# Mutating a minibinder against a Halomonas DUF302 protein

The target is a DUF302 domain-containing protein from Halomonas sp.

Target sequence: MSWLLEALREAVEAEGMFIVTEAGPTEAAANRGVVIPGNRVIGVFRNDYAVEILRLSVPAMVEAPIRFYVTENEDGSATPSWKTPSHVLAPYLEEGGDALAEIGHELDAVFDAIAHRAVERID

Starting binder sequence: SLSDAELAASRERFVANILGPAESRFRIRSVRFEGDRWRKRLRHRRTGRRLNIVKEELPGGPGSDTRPR

A model of the two together, with the target as the first chain:
Amino acid sequence: MSWLLEALREAVEAEGMFIVTEAGPTEAAANRGVVIPGNRVIGVFRNDYAVEILRLSVPAMVEAPIRFYVTENEDGSATPSWKTPSHVLAPYLEEGGDALAEIGHELDAVFDAIAHRAVERID
Amino acid sequence: SLSDAELAASRERFVANILGPAESRFRIRSVRFEGDRWRKRLRHRRTGRRLNIVKEELPGGPGSDTRPR
């Protein structure tokens, strides 16, 4: 799964976004003698989107950074997964209105592009 | 908000990206739409690496009444 993490990190940056958080229990668990499959959360962010969201719904910012999730399966396959930004922001649309929905859809396309670029980088 | 037609078109694009630049390098094993989860399973033709792309879409598109009840 390191090959997927590498491709994903490069794809985030190539699409003009930033990784602001990475976290996962696998290494910390191993340091305690507990072995689990690879598991990592990748937080994707860009300040201009964050400021636009804040102007529309401060509570929506609790969802930032919006994340890719990378897991390792028992059969050796790797899984990048994500909730779409429009899905993530949906609970806040009564407050944020159509403008927040549009930001969600813009970010949906960005996340799609990141995922497809990551696949293109995998050997 | 996506209409039903726009949601169908988005799903078609998710399937059609099977035919994008990565097509020559990956064998597509399956594409599944399991409620709000869209799953594409790929295998790299040279390395044999297996990839399970999972996207969780807003159910029925924006404005759909498919949220948990």
């Amino acid at each position: 799964m390191s090959w997927l993490l590498e491709a994903l990190r490069e794809a985030v940056e190539a699409e003009g976004m930033f990784i602001v958080t990475e976290a996962g229990p696998t290494e910390a668990a191993a340091n305690r003698g507990v072995v689990i499959p690879g598991n990592r959360v990748i937080g994707v962010f860009r300040n201009d989107y964050a400021v636009e969201i804040l102007r529309l719904s401060v509570p929506a910012m609790v969802e930032a950074p919006i994340r890719f999730y990378v897991t390792e399966n028992e059969d050796g396959s790797a899984t990048p997964s994500w909730k779409t930004p429009s899905h993530v922001l949906a609970p806040y649309l009564e407050e944020g209105g159509d403008a927040l929905a549009e930001i969600g859809h813009e970010l949906d396309a960005v996340f799609d592009a990141i995922a497809h670029r990551a696949v293109e980088r995998i050997d | 908000s996506l209409s039903d037609a726009e949601l169908a078109a988005s799903r078609e694009r998710f399937v059609a990206n099977i035919l994008g630049p990565a097509e020559s390098r990956f064998r597509i094993r399956s594409v599944r739409f399991e409620g709000d989860r869209w799953r594409k399973r790929l295998r790299h033709r040279r390395t044999g690496r297996r990839l399970n792309i999972v996207k969780e879409e807003l159910p029925g598109g924006p404005g759909s009444d498919t949220r948990p009840r």

Every structure and binding outcome here comes from prediction, and none has been measured.

## S1I and D36Q

The binder's loop residues S1 and D36 graze target H105 and H87, respectively. Should S1I and D36Q be made, recognition of the target is predicted to deteriorate sharply. The variant cannot be placed reliably on the target, which such faint contacts do not explain. The starting design remains the parent sequence.

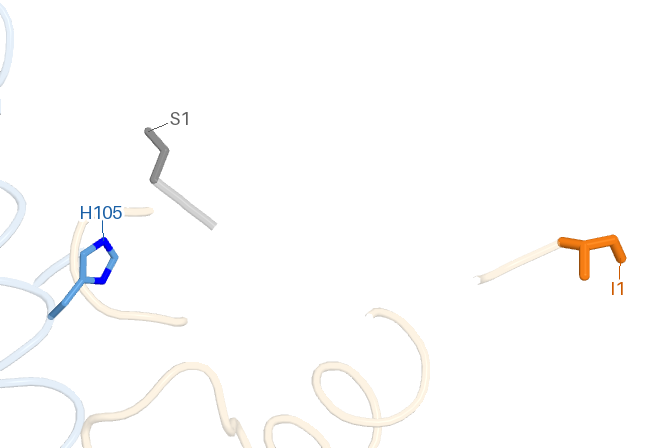
S1I superimposed near target H105, with the old side chain gray, the new one orange and the target blue. Dashes in these pictures mark polar contacts in a single prediction; only those that persist from model to model count as bonds in the text.

## D36N and G60A

Both positions lie in binder loops: D36 brushes target H87, and G60 has no lasting contact. Under D36N and G60A, the modelled affinity moves upward. Contacts at these positions are unchanged, although binder N17 gains a backbone hydrogen bond with target H116. The benefit may be indirect and cannot be assigned to either mutation. Both enter the parent sequence.

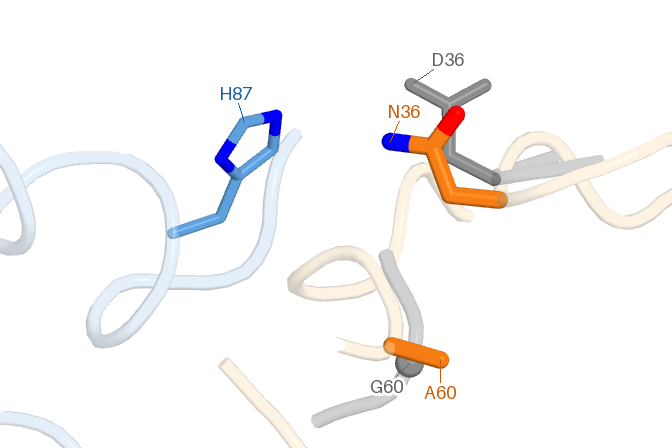
D36N and G60A, with target H87.

## R25Y and R49S

R25, in the binder's helix, lies against target E120 and hydrogen-bonds to the backbone of E120 and I122. R49, in its third strand, rests on target W3 and bonds to the backbone of D123. For the R25Y and R49S variant, predicted affinity declines steeply. No dependable complex emerges, perhaps because both arginines help hold the target's C-terminal end. Neither mutation is kept.

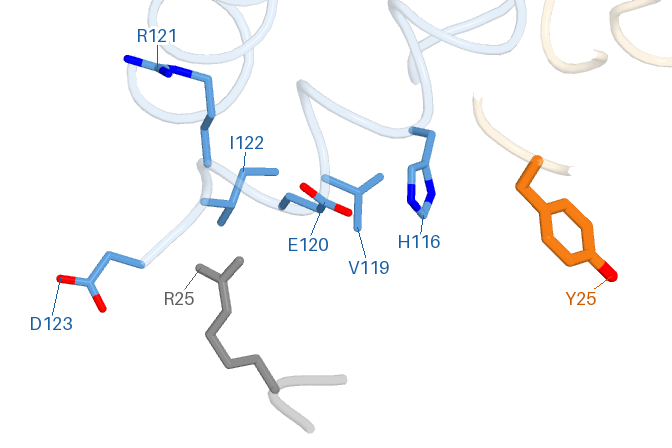
R25Y superimposed near target E120, I122 and D123.

## V31I, K40A and L58R

Binder V31 and K40, in the first and second strands, make no persistent target contact, while loop residue L58 leans on target H87. For binding to the target, V31I, K40A and L58R together are predicted to be highly beneficial.

R58 reaches target A90 as well as H87. In the binder's helix, N17 trades its bond to target H116 for packing against D112, and I18 settles against target W82 and D112. The longer arginine and the altered helix packing may both help, but no mutation is tested separately. All three are carried forward.

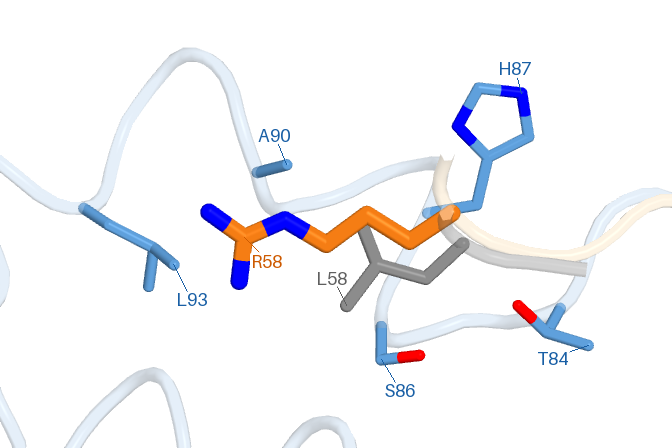
L58R among target S86, H87, A90 and L93.

## R49Y

Binder R49 touches target W3 and hydrogen-bonds to the backbone of D123. For R49Y, computed binding is much lower. The tyrosine loses both interactions and lies against target I122 instead. A rigid ring apparently cannot replace arginine's long, flexible chain and hydrogen-bonding tip. The parent sequence keeps R49.

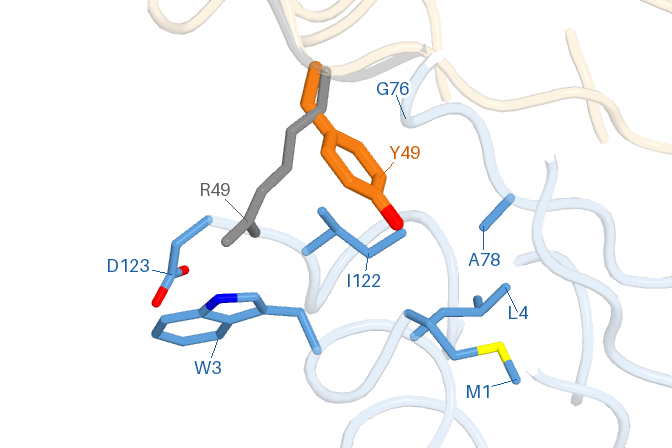
R49Y with target W3, I122 and D123.

## F26M

F26, in the binder's first strand, makes hydrophobic contact with target V119 and I122. Should F26M be made, recognition is expected to continue essentially unaltered. Methionine only skims target V119, while the binder's helix gains some contacts and loses others. The aromatic ring therefore seems dispensable, but the mutation is not adopted.

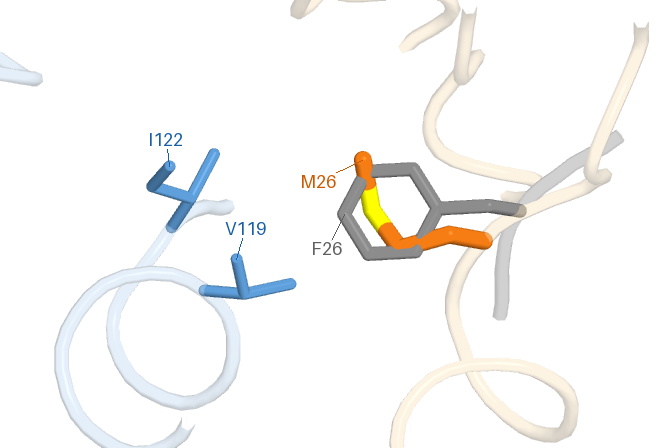
F26M beside target V119 and I122.

## K55G and E56N

In the binder's third strand, K55 lies along target W82 and T84 and forms a salt bridge with D112. Binder E56 pairs with the backbone of target W82 and T84, touches K83 and hydrogen-bonds to H87. Under K55G and E56N, predicted affinity moves far downward.

The salt bridge and the bonds to target T84 and H87 disappear, and binder R58 leaves target H87 and A90. Glycine's flexibility and asparagine's shorter reach probably loosen this end of the strand. The parent sequence stands.

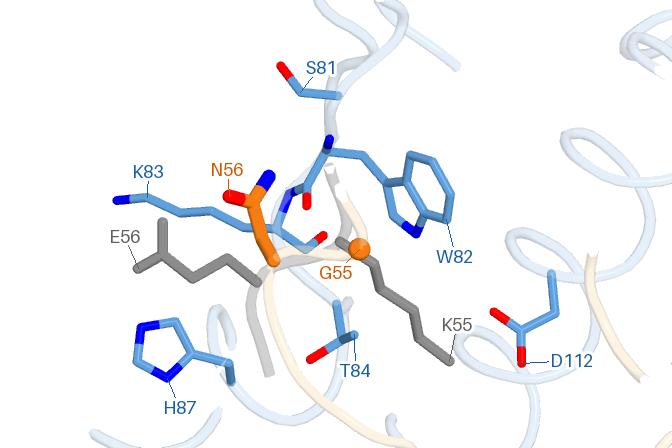
K55G and E56N with target W82, T84, H87 and D112.

## F26M, R49Y and V54N

Binder F26 contacts target V119 and I122, and binder R49 contacts target W3 and D123. V54, in the third strand, sits on target T79 and S81 and pairs with the backbone of P80 and W82. For the F26M, R49Y and V54N variant, modelled affinity declines greatly.

N54 preserves the pairing and adds a hydrogen bond to target S81, while M26 and Y49 behave as they do singly. R49Y could account for the loss by itself, so the effect of V54N is unresolved. None is retained.

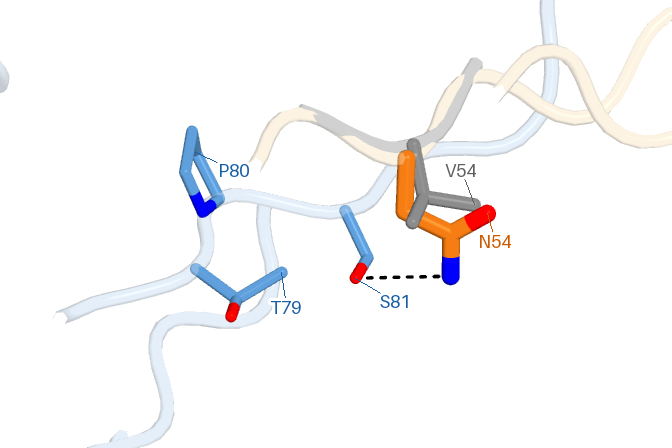
V54N against target T79, P80 and S81.

## L19I, R25N and N52Y

In the binder's helix, L19 has a backbone hydrogen bond with target H116, and R25 bonds to the backbone of target E120. Third-strand N52 pairs with target A78 and hydrogen-bonds to T79. For binding, L19I, R25N and N52Y are predicted to be severely detrimental. The variant's position on the target is uncertain. Lost reach at position 25 or added bulk at 52 are plausible causes that cannot be separated. All three mutations are discarded.

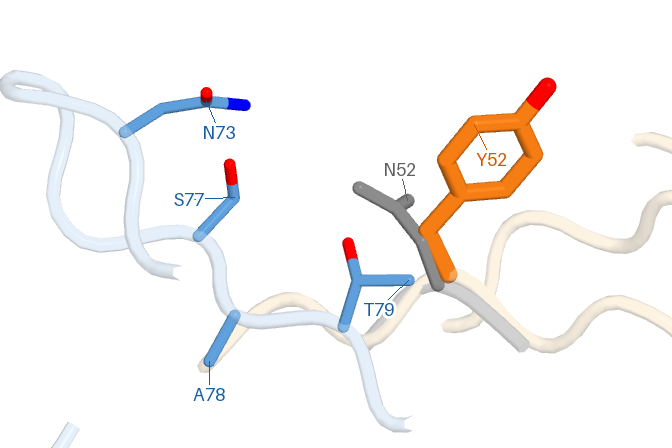
N52Y superimposed near target S77, A78 and T79.

## N52D and K55L

Binder N52 bonds to target A78 and T79, and binder K55 forms its salt bridge with target D112. For N52D and K55L, expected binding is far lower. D52 still touches target T79, and L55 still touches target W82 and T84, but their hydrogen bonds and salt bridge are gone. Packing alone seems insufficient along this strand. The parent sequence is unchanged.

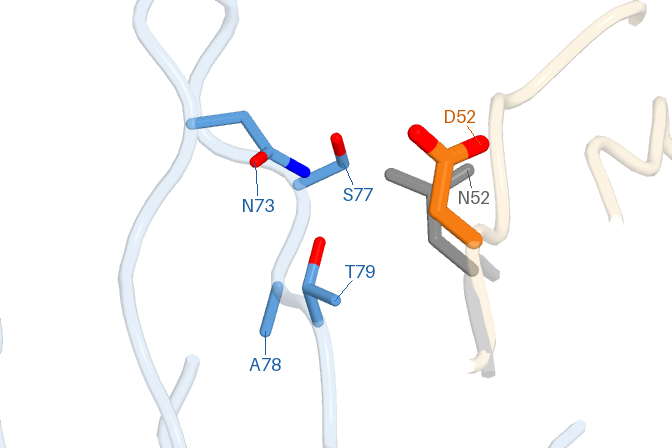
N52D with target N73, S77, A78 and T79.

## R25K and T47N

Binder R25 and loop residue T47 pack against target E120 and D123, respectively, and bond to their backbones. Should R25K and T47N be made, predicted recognition stays about the same. K25 bonds to the backbone of target E120 and I122 and forms a salt bridge with D123, while N47 retains threonine's hydrogen bond. Similar chemistry probably lets each replacement do the old job. Neither is carried forward.

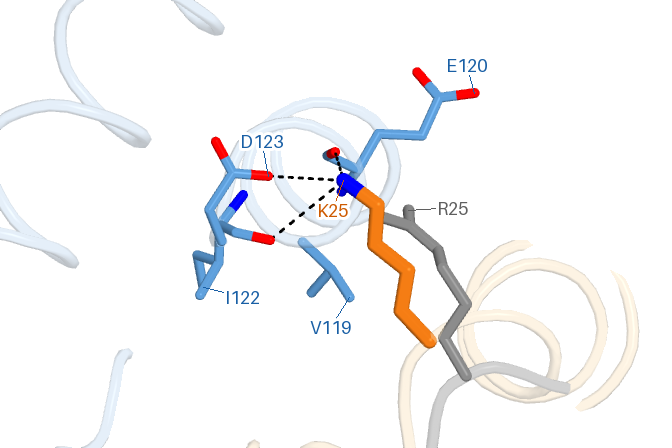
R25K with target E120, I122 and D123.

## L19F

Binder L19 meets target H116 through a backbone hydrogen bond. Under L19F, computed affinity moves downward. Phenylalanine only grazes H116, and neighbouring binder I18 also loses its bond to that histidine. The larger ring may seat the helix less well, though these bonds also vanish harmlessly with F26M, so their loss is an incomplete explanation. L19 stays.

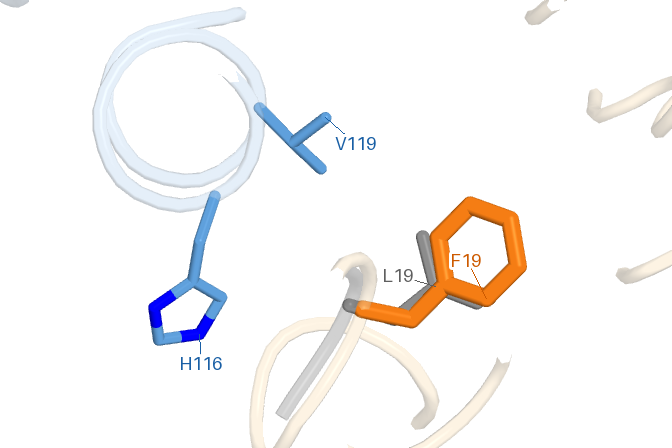
L19F near target H116 and V119.

## G20A

G20 sits in the binder's helix, in faint contact with target H116. For the G20A variant, predicted affinity improves. Alanine itself makes no consistent target contact. Binder N17 now bonds to target D112, and binder P21 meets target H116, but both shifts also occur in variants that bring no gain. A likelier reason is that alanine stabilizes a helix better than flexible glycine does. G20A joins the parent sequence.

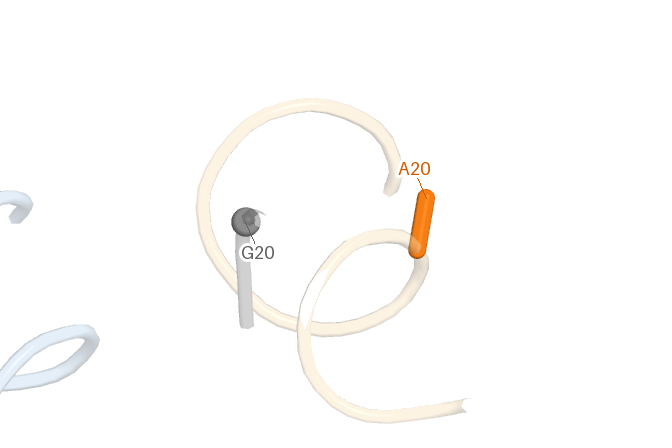
G20A in superimposed binders, with no target residue close enough to draw.

## R46N and K55E

Binder loop residue R46 forms a salt bridge with target D123, as binder K55 does with target D112. For binding, R46N and K55E are computed to be strongly detrimental. Neither new residue keeps a stable contact, so packing against target W82 and T84 is lost too. Both acidic sites lose a positive partner, and D112 may also repel the new glutamate. The pair is dropped.

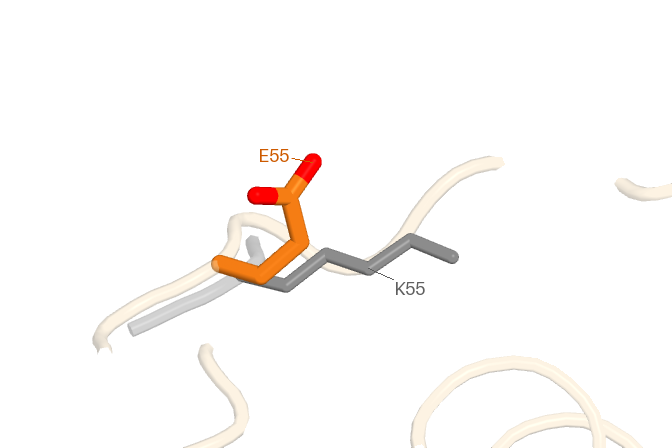
K55E in superimposed binders, with no target residue within drawing range.

## V54H

Binder V54 covers target T79 and S81 while pairing with the backbone of P80 and W82. For V54H, predicted binding is roughly steady. Histidine gives up target T79 but keeps the other contacts, suggesting that this position contributes mainly through its backbone. The parent sequence retains valine.

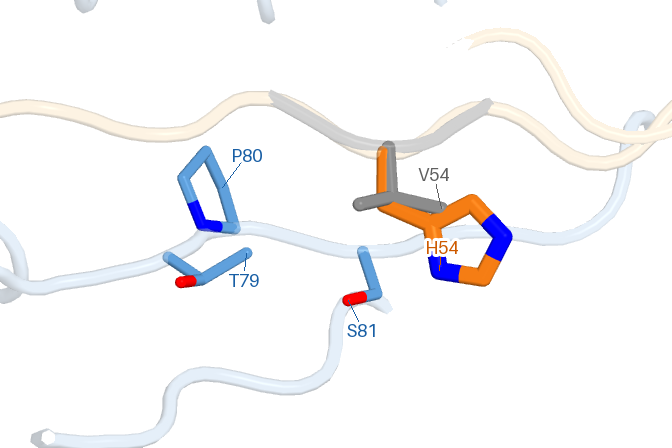
V54H beside target T79, P80 and S81.

## A22G, R49A and R58H

Binder helix residue A22 brushes target V119, R49 engages target W3 and D123, and R58 rests on target H87 and A90. Should A22G, R49A and R58H be made, recognition is expected to deteriorate greatly. H58 keeps both partners, whereas G22 and A49 hold none. Losing R49 is a likely cause, given the R49Y result, though glycine may also weaken the helix. None is kept.

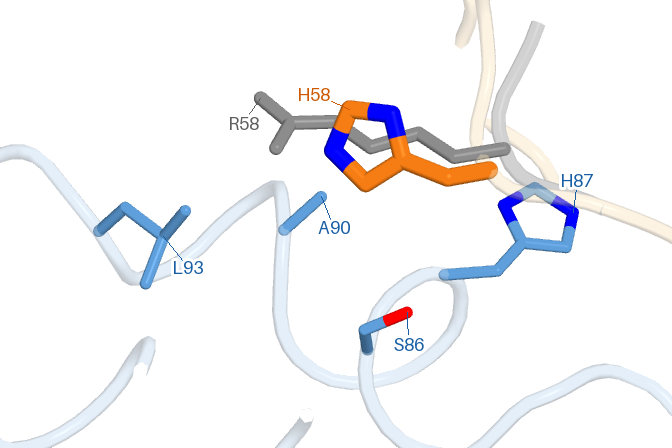
R58H among target S86, H87, A90 and L93.

## The resulting design and what the target wants

The best design carries G20A, V31I, D36N, K40A, L58R and G60A. It has a confidently modelled interface and is predicted to bind far better than the starting binder.

Final sequence: SLSDAELAASRERFVANILAPAESRFRIRSIRFEGNRWRARLRHRRTGRRLNIVKEERPAGPGSDTRPR

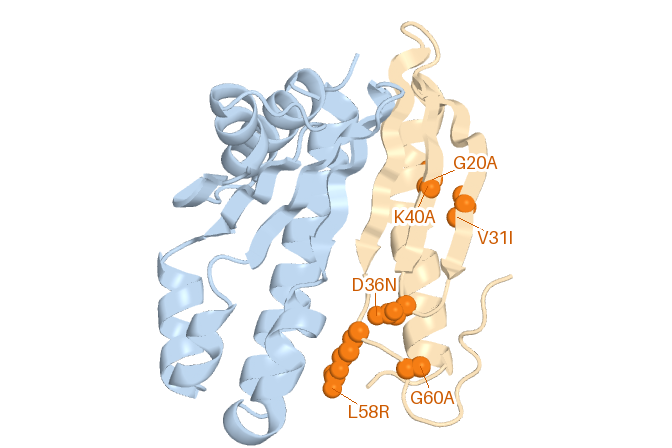
The final complex, with the target pale blue, the binder pale orange and side chains that differ from the start as orange spheres.

The predictions favor a binder strand, R50 to E56, that pairs with the target backbone from A78 to T84. Hydrophobic L51 meets target W3, L4 and I122, and I53 meets target W82, though neither is varied here. The clearest side-chain preference is arginine at binder position 49, against target W3 and D123. Combined mutations also support asparagine at 52 for target T79, lysine at 55 for target D112, and glutamate at 56 and arginine at 58 for target H87.

Near the target's C-terminus, the models favor positive side chains at binder positions 25 and 46. In the binder's helix they prefer alanine to glycine at 20 and leucine to phenylalanine at 19. Positions 26, 47 and 54 tolerate some change. The predictions argue against replacing R49, removing the positive charges facing target D112 and D123, or sacrificing hydrogen bonds along the paired strand.